Student: The target is a bacterial acylphosphatase, with the sequence: MVKKRMKIRIYGRVQGVSYRFEARTMARYLGVKGLVKNMADGSVYAEAEAGEKALGGFVSWCRKGPDFARVERVETEEMPVQGDDVFDIKL

The starting binder is a nanobody: QLQLVESGGGLVQAGGSMRLSCAASGFTFLPRVGWHRQAPGKQRELVAKILVDLITYDDSVKGRFTISRDNTKNTVYLQMNSLKVEDTAVYYCAAQEVTEYNAGTYWGQGTQVTVSS

Predicted structure:
């Protein structure tokens, strides 16, 4: 299975709405590795590493987010694979 | 055809119990399922949900309501105990199907729950 890694930046009302916790739960369910964290500008940043199908599912979930989130924009960019073993919330 | 069908609603006295069911058909992958309710003149609100293995309840129903699912029957349940008049609402089953192209939310048509004093 060919793995890809994506940078993902999520804009909107996306902090303080359990975004990172739900993202980690979804990532672990899908088999996605990487990280998620809050950014100082109010956005959420994630990196996701998986096969094409799981990665697409994770990105699609990010466009919706938790029930109380209002996702306004999602930016994605491919980056080099790093071989993460887990998906975790970072500082 | 993707479909959610609620059942189990009706009239019940305050303090009573009721169990709602939601049969899901046509779905392959449902990481998120849940129950919402809408009282007259109010917006629809979350009651309970299951996200994979995480269960969340609205504060107003904690300790009284229990959400569960039976994957062999593809059915989601809401057990409602110690019912109050303010629990009167139309209850909707909701499910999110996540695919590589879409994370769409699907809704049932709702079932009425009426709690009388």
């Amino acid at each position: 299975m060919v793995k890809k890694r994506m940078k993902i930046r999520i804009y909107g009302r996306v902090q303080g709405v359990s975004y990172r916790f739900e993202a980690r739960t979804m990532a672990r369910y899908l088999g996605v590795k990487g990280l998620v964290k809050n950014m100082a500008d109010g956005s959420v940043y994630a990196e996701a590493e998986a096969g094409e199908k799981a990665l697409g599912g994770f990105v699609s979930w990010c466009r919706k987010g938790p029930d109380f989130a209002r996702v306004e924009r999602v930016e994605t960019e491919e980056m080099p694979v790093q071989g993460d073993d887990v998906f975790d919330i970072k500082l | 055809q993707l479909q959610l069908v609620e059942s189990g609603g009706g009239l019940v006295q305050a303090g009573g119990s009721m169990r709602l069911s939601c049969a899901a058909s046509g779905f392959t992958f449902l990481p998120r399922v849940g129950w919402h309710r809408q009282a007259p003149g109010k917006q629809r609100e979350l009651v309970a949900k299951i996200l994979v293995d995480l269960i969340t309840y609205d504060d107003s129903v904690k300790g009284r309501f229990t959400i569960s699912r039976d994957n062999t029957k593809n059915t989601v349940y809401l057990q409602m105990n110690s019912l109050k008049v303010e629990d009167t609402a139309v209850y909707y089953c909701a499910a999110q199907e996540v695919t590589e192209y879409n994370a769409g939310t699907y809704w049932g048509q709702g079932t009425q729950v009426t709690v009388s004093s």

How does it sit on the target?

Tutor: Every structure and binding outcome here is predicted, and none is measured. Numbering runs sequentially along each chain, not by an antibody scheme.

The nanobody covers a mostly helical surface. In CDR1, F29 rests against target Y29, and P31 against target M26 and Y29. In CDR2, L51, V52 and L54 gather around target T25. Binder R32 and K49 each form salt bridges with target E22 and D67. CDR3 lies along target K53, G56, G57 and S60, making backbone hydrogen bonds to S60. This design is our first reference, meaning the best so far.

Student: Would you expect P31R/L54Y to loosen this binder's hold on the target?

Tutor: Yes, the predicted hold loosens. P31 lies against target M26 and Y29, and L54 against target T25, but the candidate has no reliable pose. Either larger side chain might be hard to accommodate.

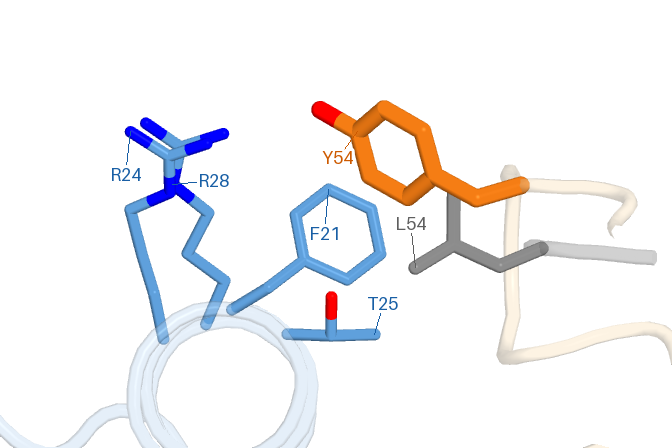
L54Y near target F21, R24, T25 and R28, with the old side chain gray, the new one orange and the target's residues blue. Each close-up shows one of several predicted models, with close polar atoms joined by dashes; only those that persist from model to model count as bonds in the text.

Student: Does the F29S variant bind more tightly than the reference?

Tutor: Yes, it is predicted to bind far more tightly, and it becomes the reference. Serine replaces the ring's contact with target Y29 with a hydrogen bond. Binder V98 also reaches target M26, while R32 loses its bridge to target E22. Shedding bulk may let the loops settle better.

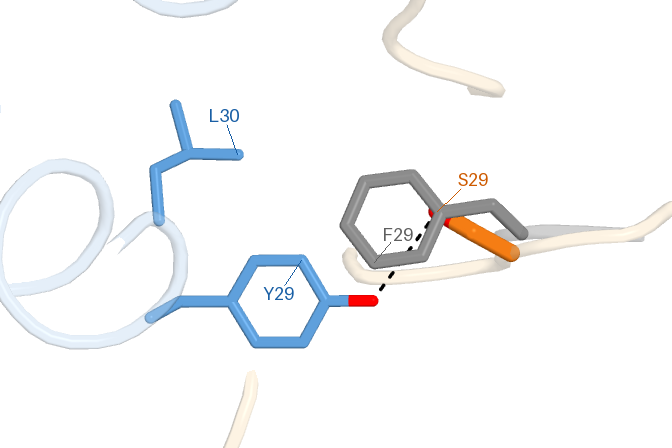
F29S beside target Y29 and L30.

Student: How would binding shift if the binder took on P31R/E100K?

Tutor: It would likely weaken greatly. In the reference, P31 meets target M26 and Y29, and E100 meets target K53 and S60; the candidate cannot be placed with confidence. Lysine might repel K53, or arginine might disturb CDR1, but the effects cannot be separated.

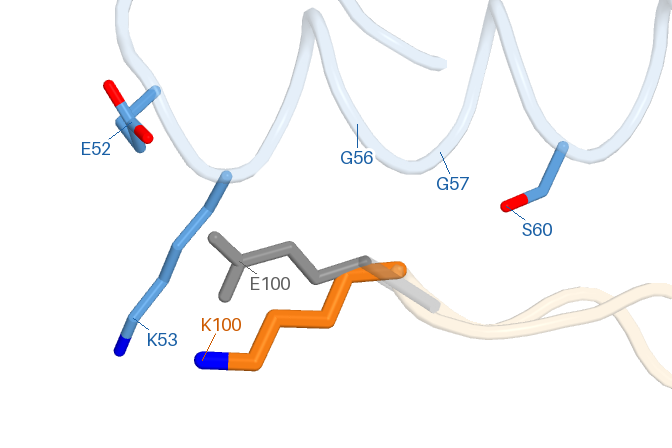
E100K among target E52, K53, G56, G57 and S60.

Student: Should E100P be avoided?

Tutor: Yes, predicted binding drops. Proline keeps the contact with target K53 and adds G56, but loses the backbone hydrogen bond to target S60. Binder T99 and A103 gain such bonds, apparently without compensating. Losing a negative charge near K53 may matter.

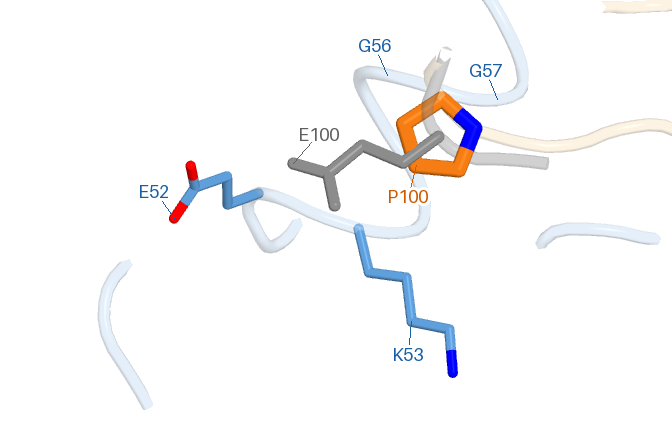
E100P beside target E52, K53, G56 and G57.

Student: Is L51I an upgrade?

Tutor: No, a large predicted downgrade. Leucine fits against target E22 and T25, whereas isoleucine yields no trustworthy pose. Both are hydrophobic and equal in size, so this site probably depends on shape: isoleucine branches closer to the backbone.

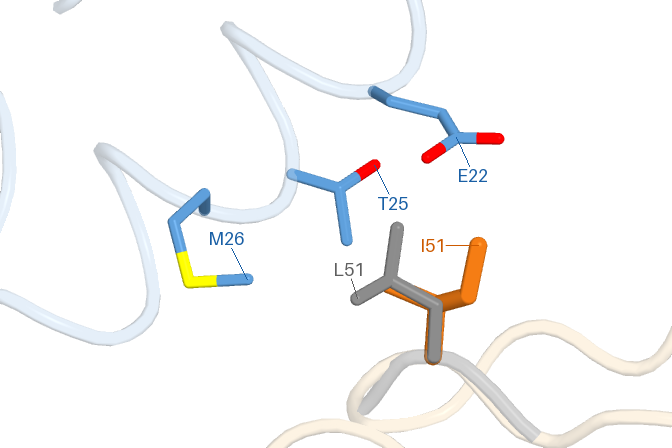
L51I near target E22, T25 and M26.

Student: Would you expect R32Q/N102D to loosen the hold?

Tutor: No, the modelled hold tightens, and both mutations enter the reference. Position 32 gives up its salt bridge to target D67, and 102 its backbone hydrogen bond to target S60. Elsewhere, binder L46 gains contact with target D67, and L54 with target E22. Aspartate may suit nearby target K64, but both new residues only graze the target, and neither can take the credit alone.

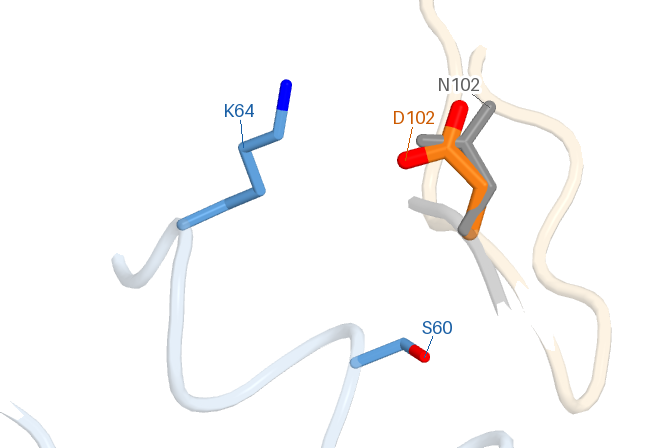
N102D beside target S60 and K64.

Student: Does E100H bind more tightly than the reference?

Tutor: No, less tightly in the prediction. Histidine still touches target K53 but lacks the backbone hydrogen bond to target S60, and binder L46 and L54 lose contacts too. As with proline, the missing negative charge may contribute.

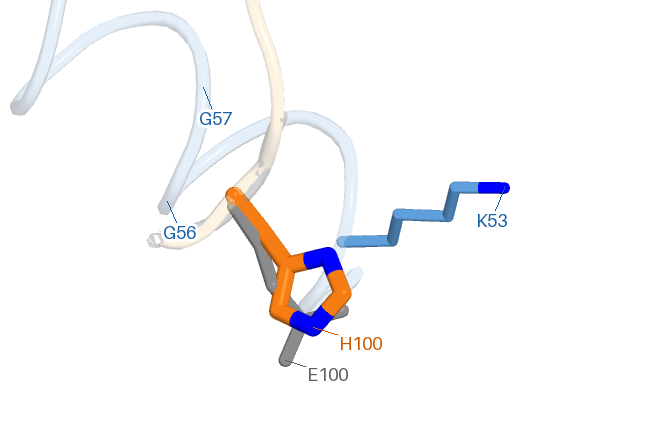
E100H near target K53, G56 and G57.

Student: How would binding shift with P31K?

Tutor: It would likely weaken sharply. Proline touches target M26 and Y29, while lysine keeps only Y29. Binder V98 also loses M26, though Q32 and L51 now meet it. A compact, rigid ring probably suits this hydrophobic patch better than a long charged chain.

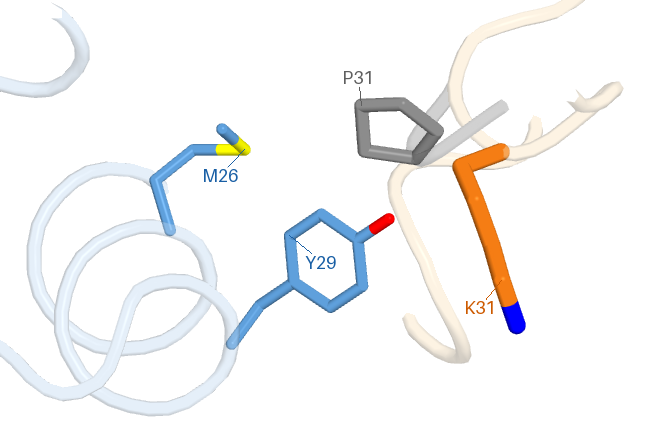
P31K beside target M26 and Y29.

Student: Should K49F/Y101F be avoided?

Tutor: Yes, computed binding drops steeply. Phenylalanine cannot replace K49's salt bridges to target E22 and D67, and binder L46 and L54 lose contacts with that pair. Position 101 only brushes target S60 either way, so the lost charge is the likelier cause, though it is not isolated.

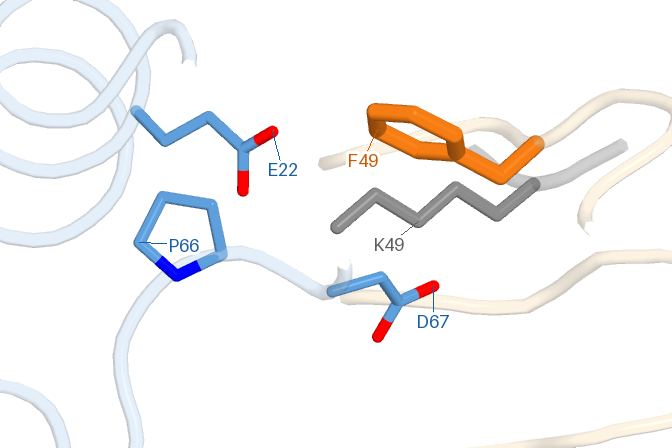
K49F near target E22, P66 and D67.

Student: Is L51K an upgrade?

Tutor: No, it is predicted to be a major downgrade. Leucine's fit against target E22 and T25 gives way to an uncertain pose. Together with isoleucine, this suggests a need for leucine's shape, which a positive charge near E22 cannot replace.

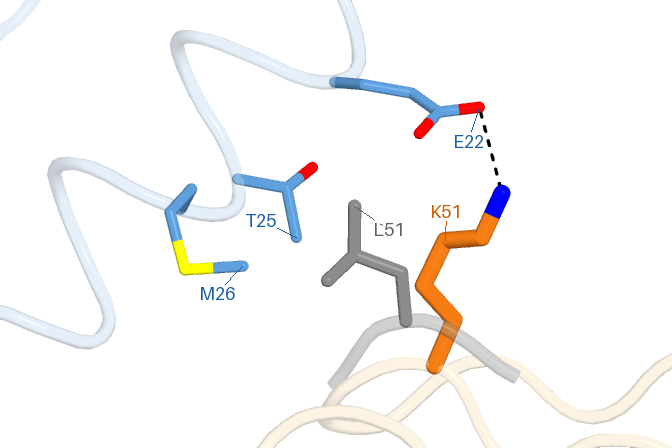
L51K beside target E22, T25 and M26.

Student: Would you expect K49Y/E100Y to loosen the hold?

Tutor: Yes, the predicted hold loosens greatly. Y49 touches target E22 and D67 and hydrogen bonds to E22, but both salt bridges vanish. Y100 trades target K53 and S60 for G56 and a hydrogen bond to target E52. The new contacts seem poor substitutes, although either mutation could be responsible.

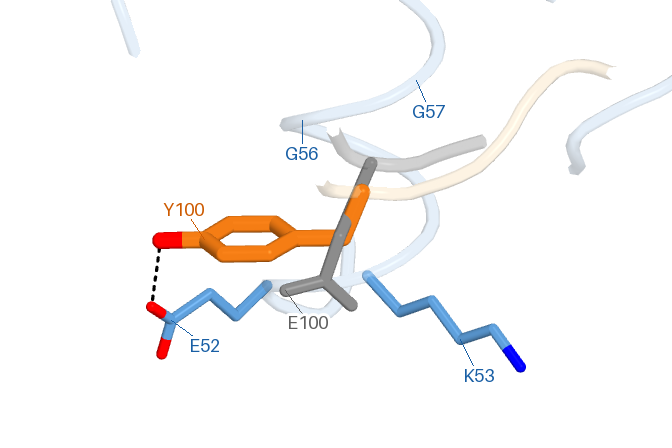
E100Y among target E52, K53, G56 and G57.

Student: Does Q96L bind more tightly than the reference?

Tutor: Yes, more tightly by prediction, so it is carried forward. Glutamine only skims target M26 and W61, while leucine settles against target K64, as binder A103 now does too. Lysine's long hydrocarbon stem plausibly offers leucine a nonpolar surface.

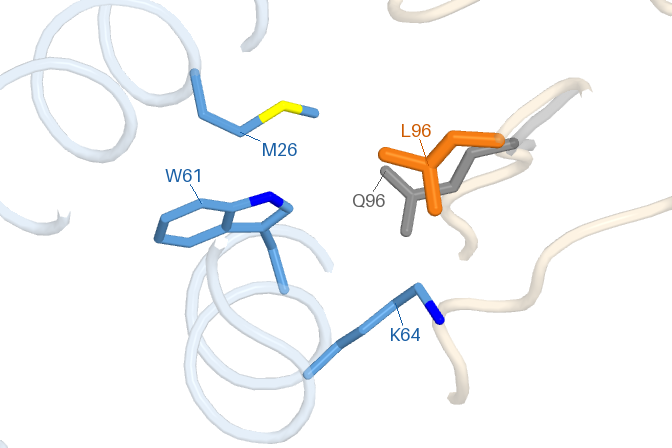
Q96L near target M26, W61 and K64.

Student: How would binding shift with L54D?

Tutor: It would probably not shift, so the reference keeps leucine. L54 has only marginal contact with target F21, E22 and T25. Aspartate rests against F21 and hydrogen bonds to T25, but the cost of taking water from its charge may cancel that gain.

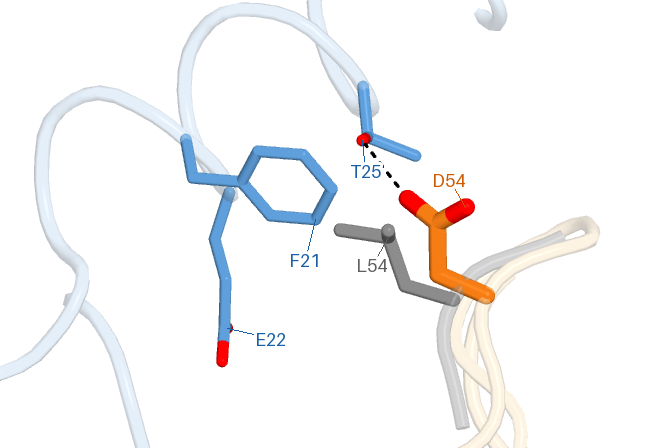
L54D beside target F21, E22 and T25.

Student: Should A103Y be avoided?

Tutor: Yes, expected binding drops. Tyrosine keeps alanine's contacts with target S60 and K64 and adds target W61. Those contacts don't explain the loss, though the ring may crowd the site.

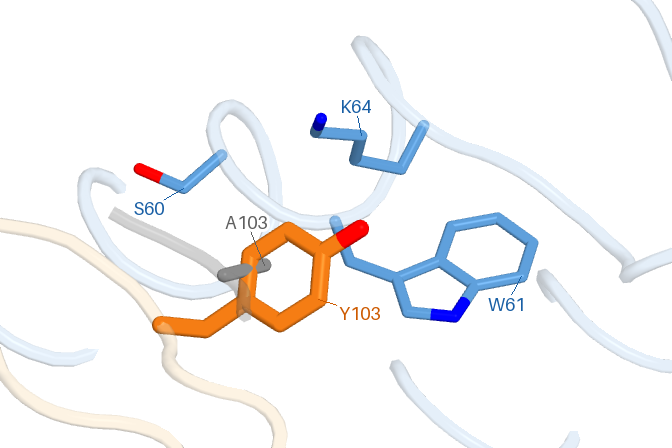
A103Y near target S60, W61 and K64.

Student: Is T99N an upgrade?

Tutor: No, more of a predicted sidegrade, and it is not kept. Both residues hardly reach target G56, G57 and S60, so exchanging these small polar side chains probably changes little.

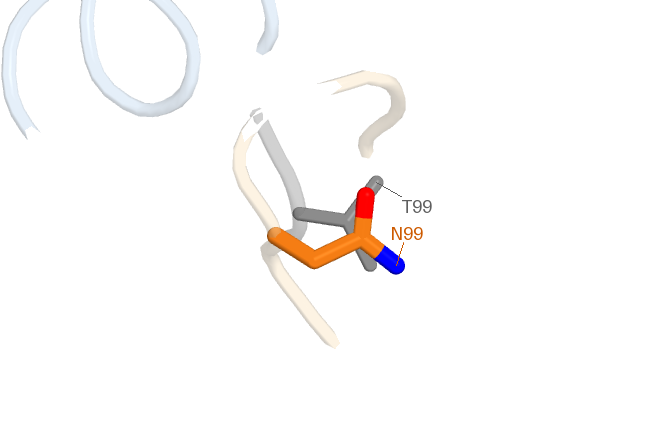
T99N, with no target residue close enough to be drawn.

Student: Would you expect L30Y to loosen the hold?

Tutor: No, the modelled hold is about the same, and binder L30 stays. Leucine and tyrosine alike only graze target Y29, so the ring seems to find nothing more to grip.

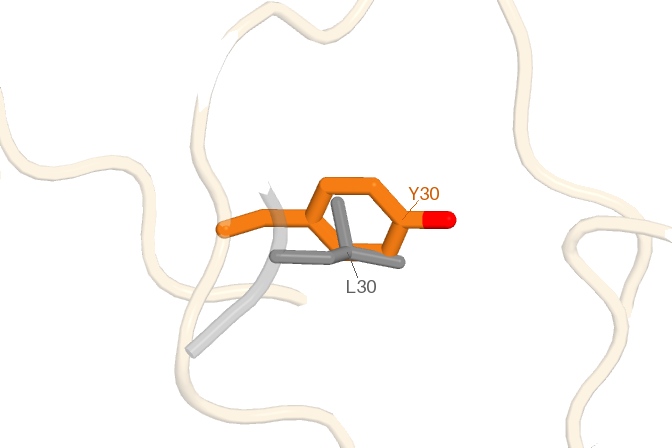
Binder L30Y, with no target residue near enough to show.

Student: Does S29T bind more tightly than the reference?

Tutor: No, about as tightly in the prediction, so serine stays. Threonine loses the hydrogen bond to target Y29 at little apparent cost. That suggests F29S helps more by removing the ring than by adding the bond.

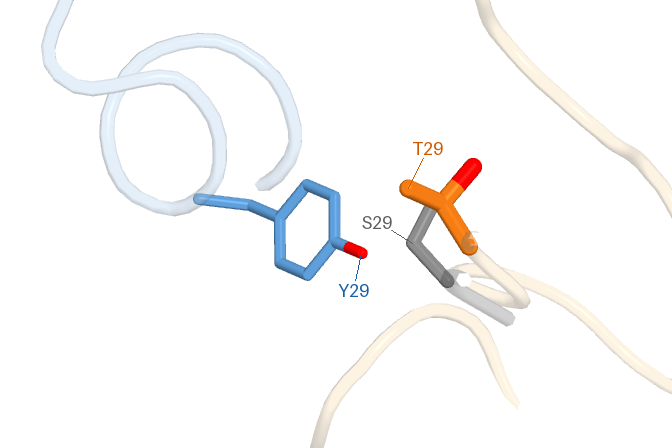
Binder S29T beside target Y29.

Student: How would binding shift with P31Y/L96E?

Tutor: It would likely weaken. Y31 keeps target M26 and Y29 and adds W61, but binder V98 loses M26. E96 retains the contact with target K64 and adds a salt bridge, yet sits near the negative target D67. Repulsion there, or the loss of proline's shape, may outweigh the gains.

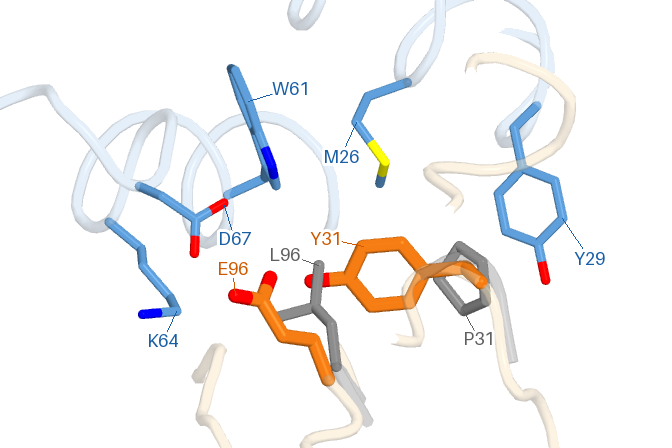
P31Y/L96E among target M26, Y29, W61, K64 and D67.

Student: Should Q32T/L54T be avoided?

Tutor: Yes, predicted binding falls a long way. Position 32 moves its faint contact from target E22 and D67 to M26, and 54 now brushes only target T25. Binder Y101 even gains a backbone hydrogen bond to target S60. These changes don't explain so large a loss.

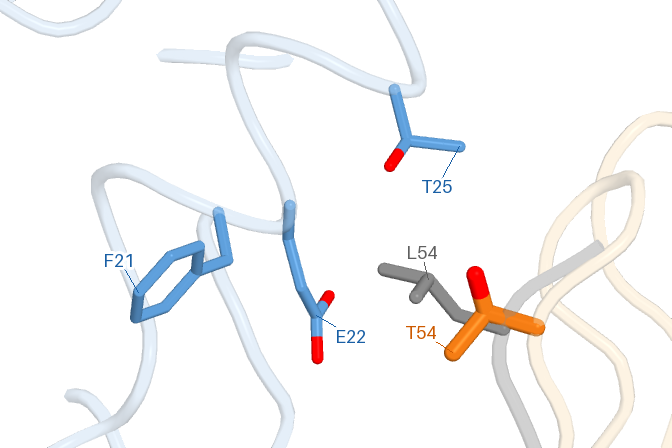
L54T near target F21, E22 and T25.

Student: Which design is best overall?

Tutor: The one carrying F29S/R32Q/Q96L/N102D, which has a confidently modelled interface and is predicted to bind far better than the start: QLQLVESGGGLVQAGGSMRLSCAASGFTSLPQVGWHRQAPGKQRELVAKILVDLITYDDSVKGRFTISRDNTKNTVYLQMNSLKVEDTAVYYCAALEVTEYDAGTYWGQGTQVTVSS

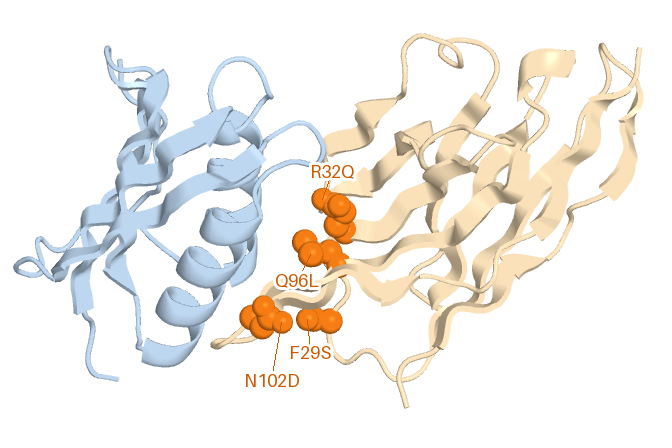
The whole final complex, with the target pale blue, the binder pale orange and side chains that differ from the start as orange spheres.

Student: What does this target want from a binder?

Tutor: The predictions favor closely fitting nonpolar side chains along the helix bearing target E22, T25, M26 and Y29, particularly binder P31 and L51, with V52 alongside. They favor a small residue, serine or threonine, at binder position 29, and leucine at 96 and alanine at 103 against target K64.

They also favor complementary charges: binder K49 bridging target E22 and D67, though its replacements come only in pairs, and binder E100 near target K53. Binder D53 bridges to target R28 in the final model, and Q32 and D102 are favored together. Binder positions 30, 54 and 99 each tolerate the single mutation tried there.

They argue against long or bulky residues at binder position 31, isoleucine or lysine at 51, aromatic rings at 29, 49 or 103, and replacing E100. Extra contacts alone do not reliably improve predicted binding.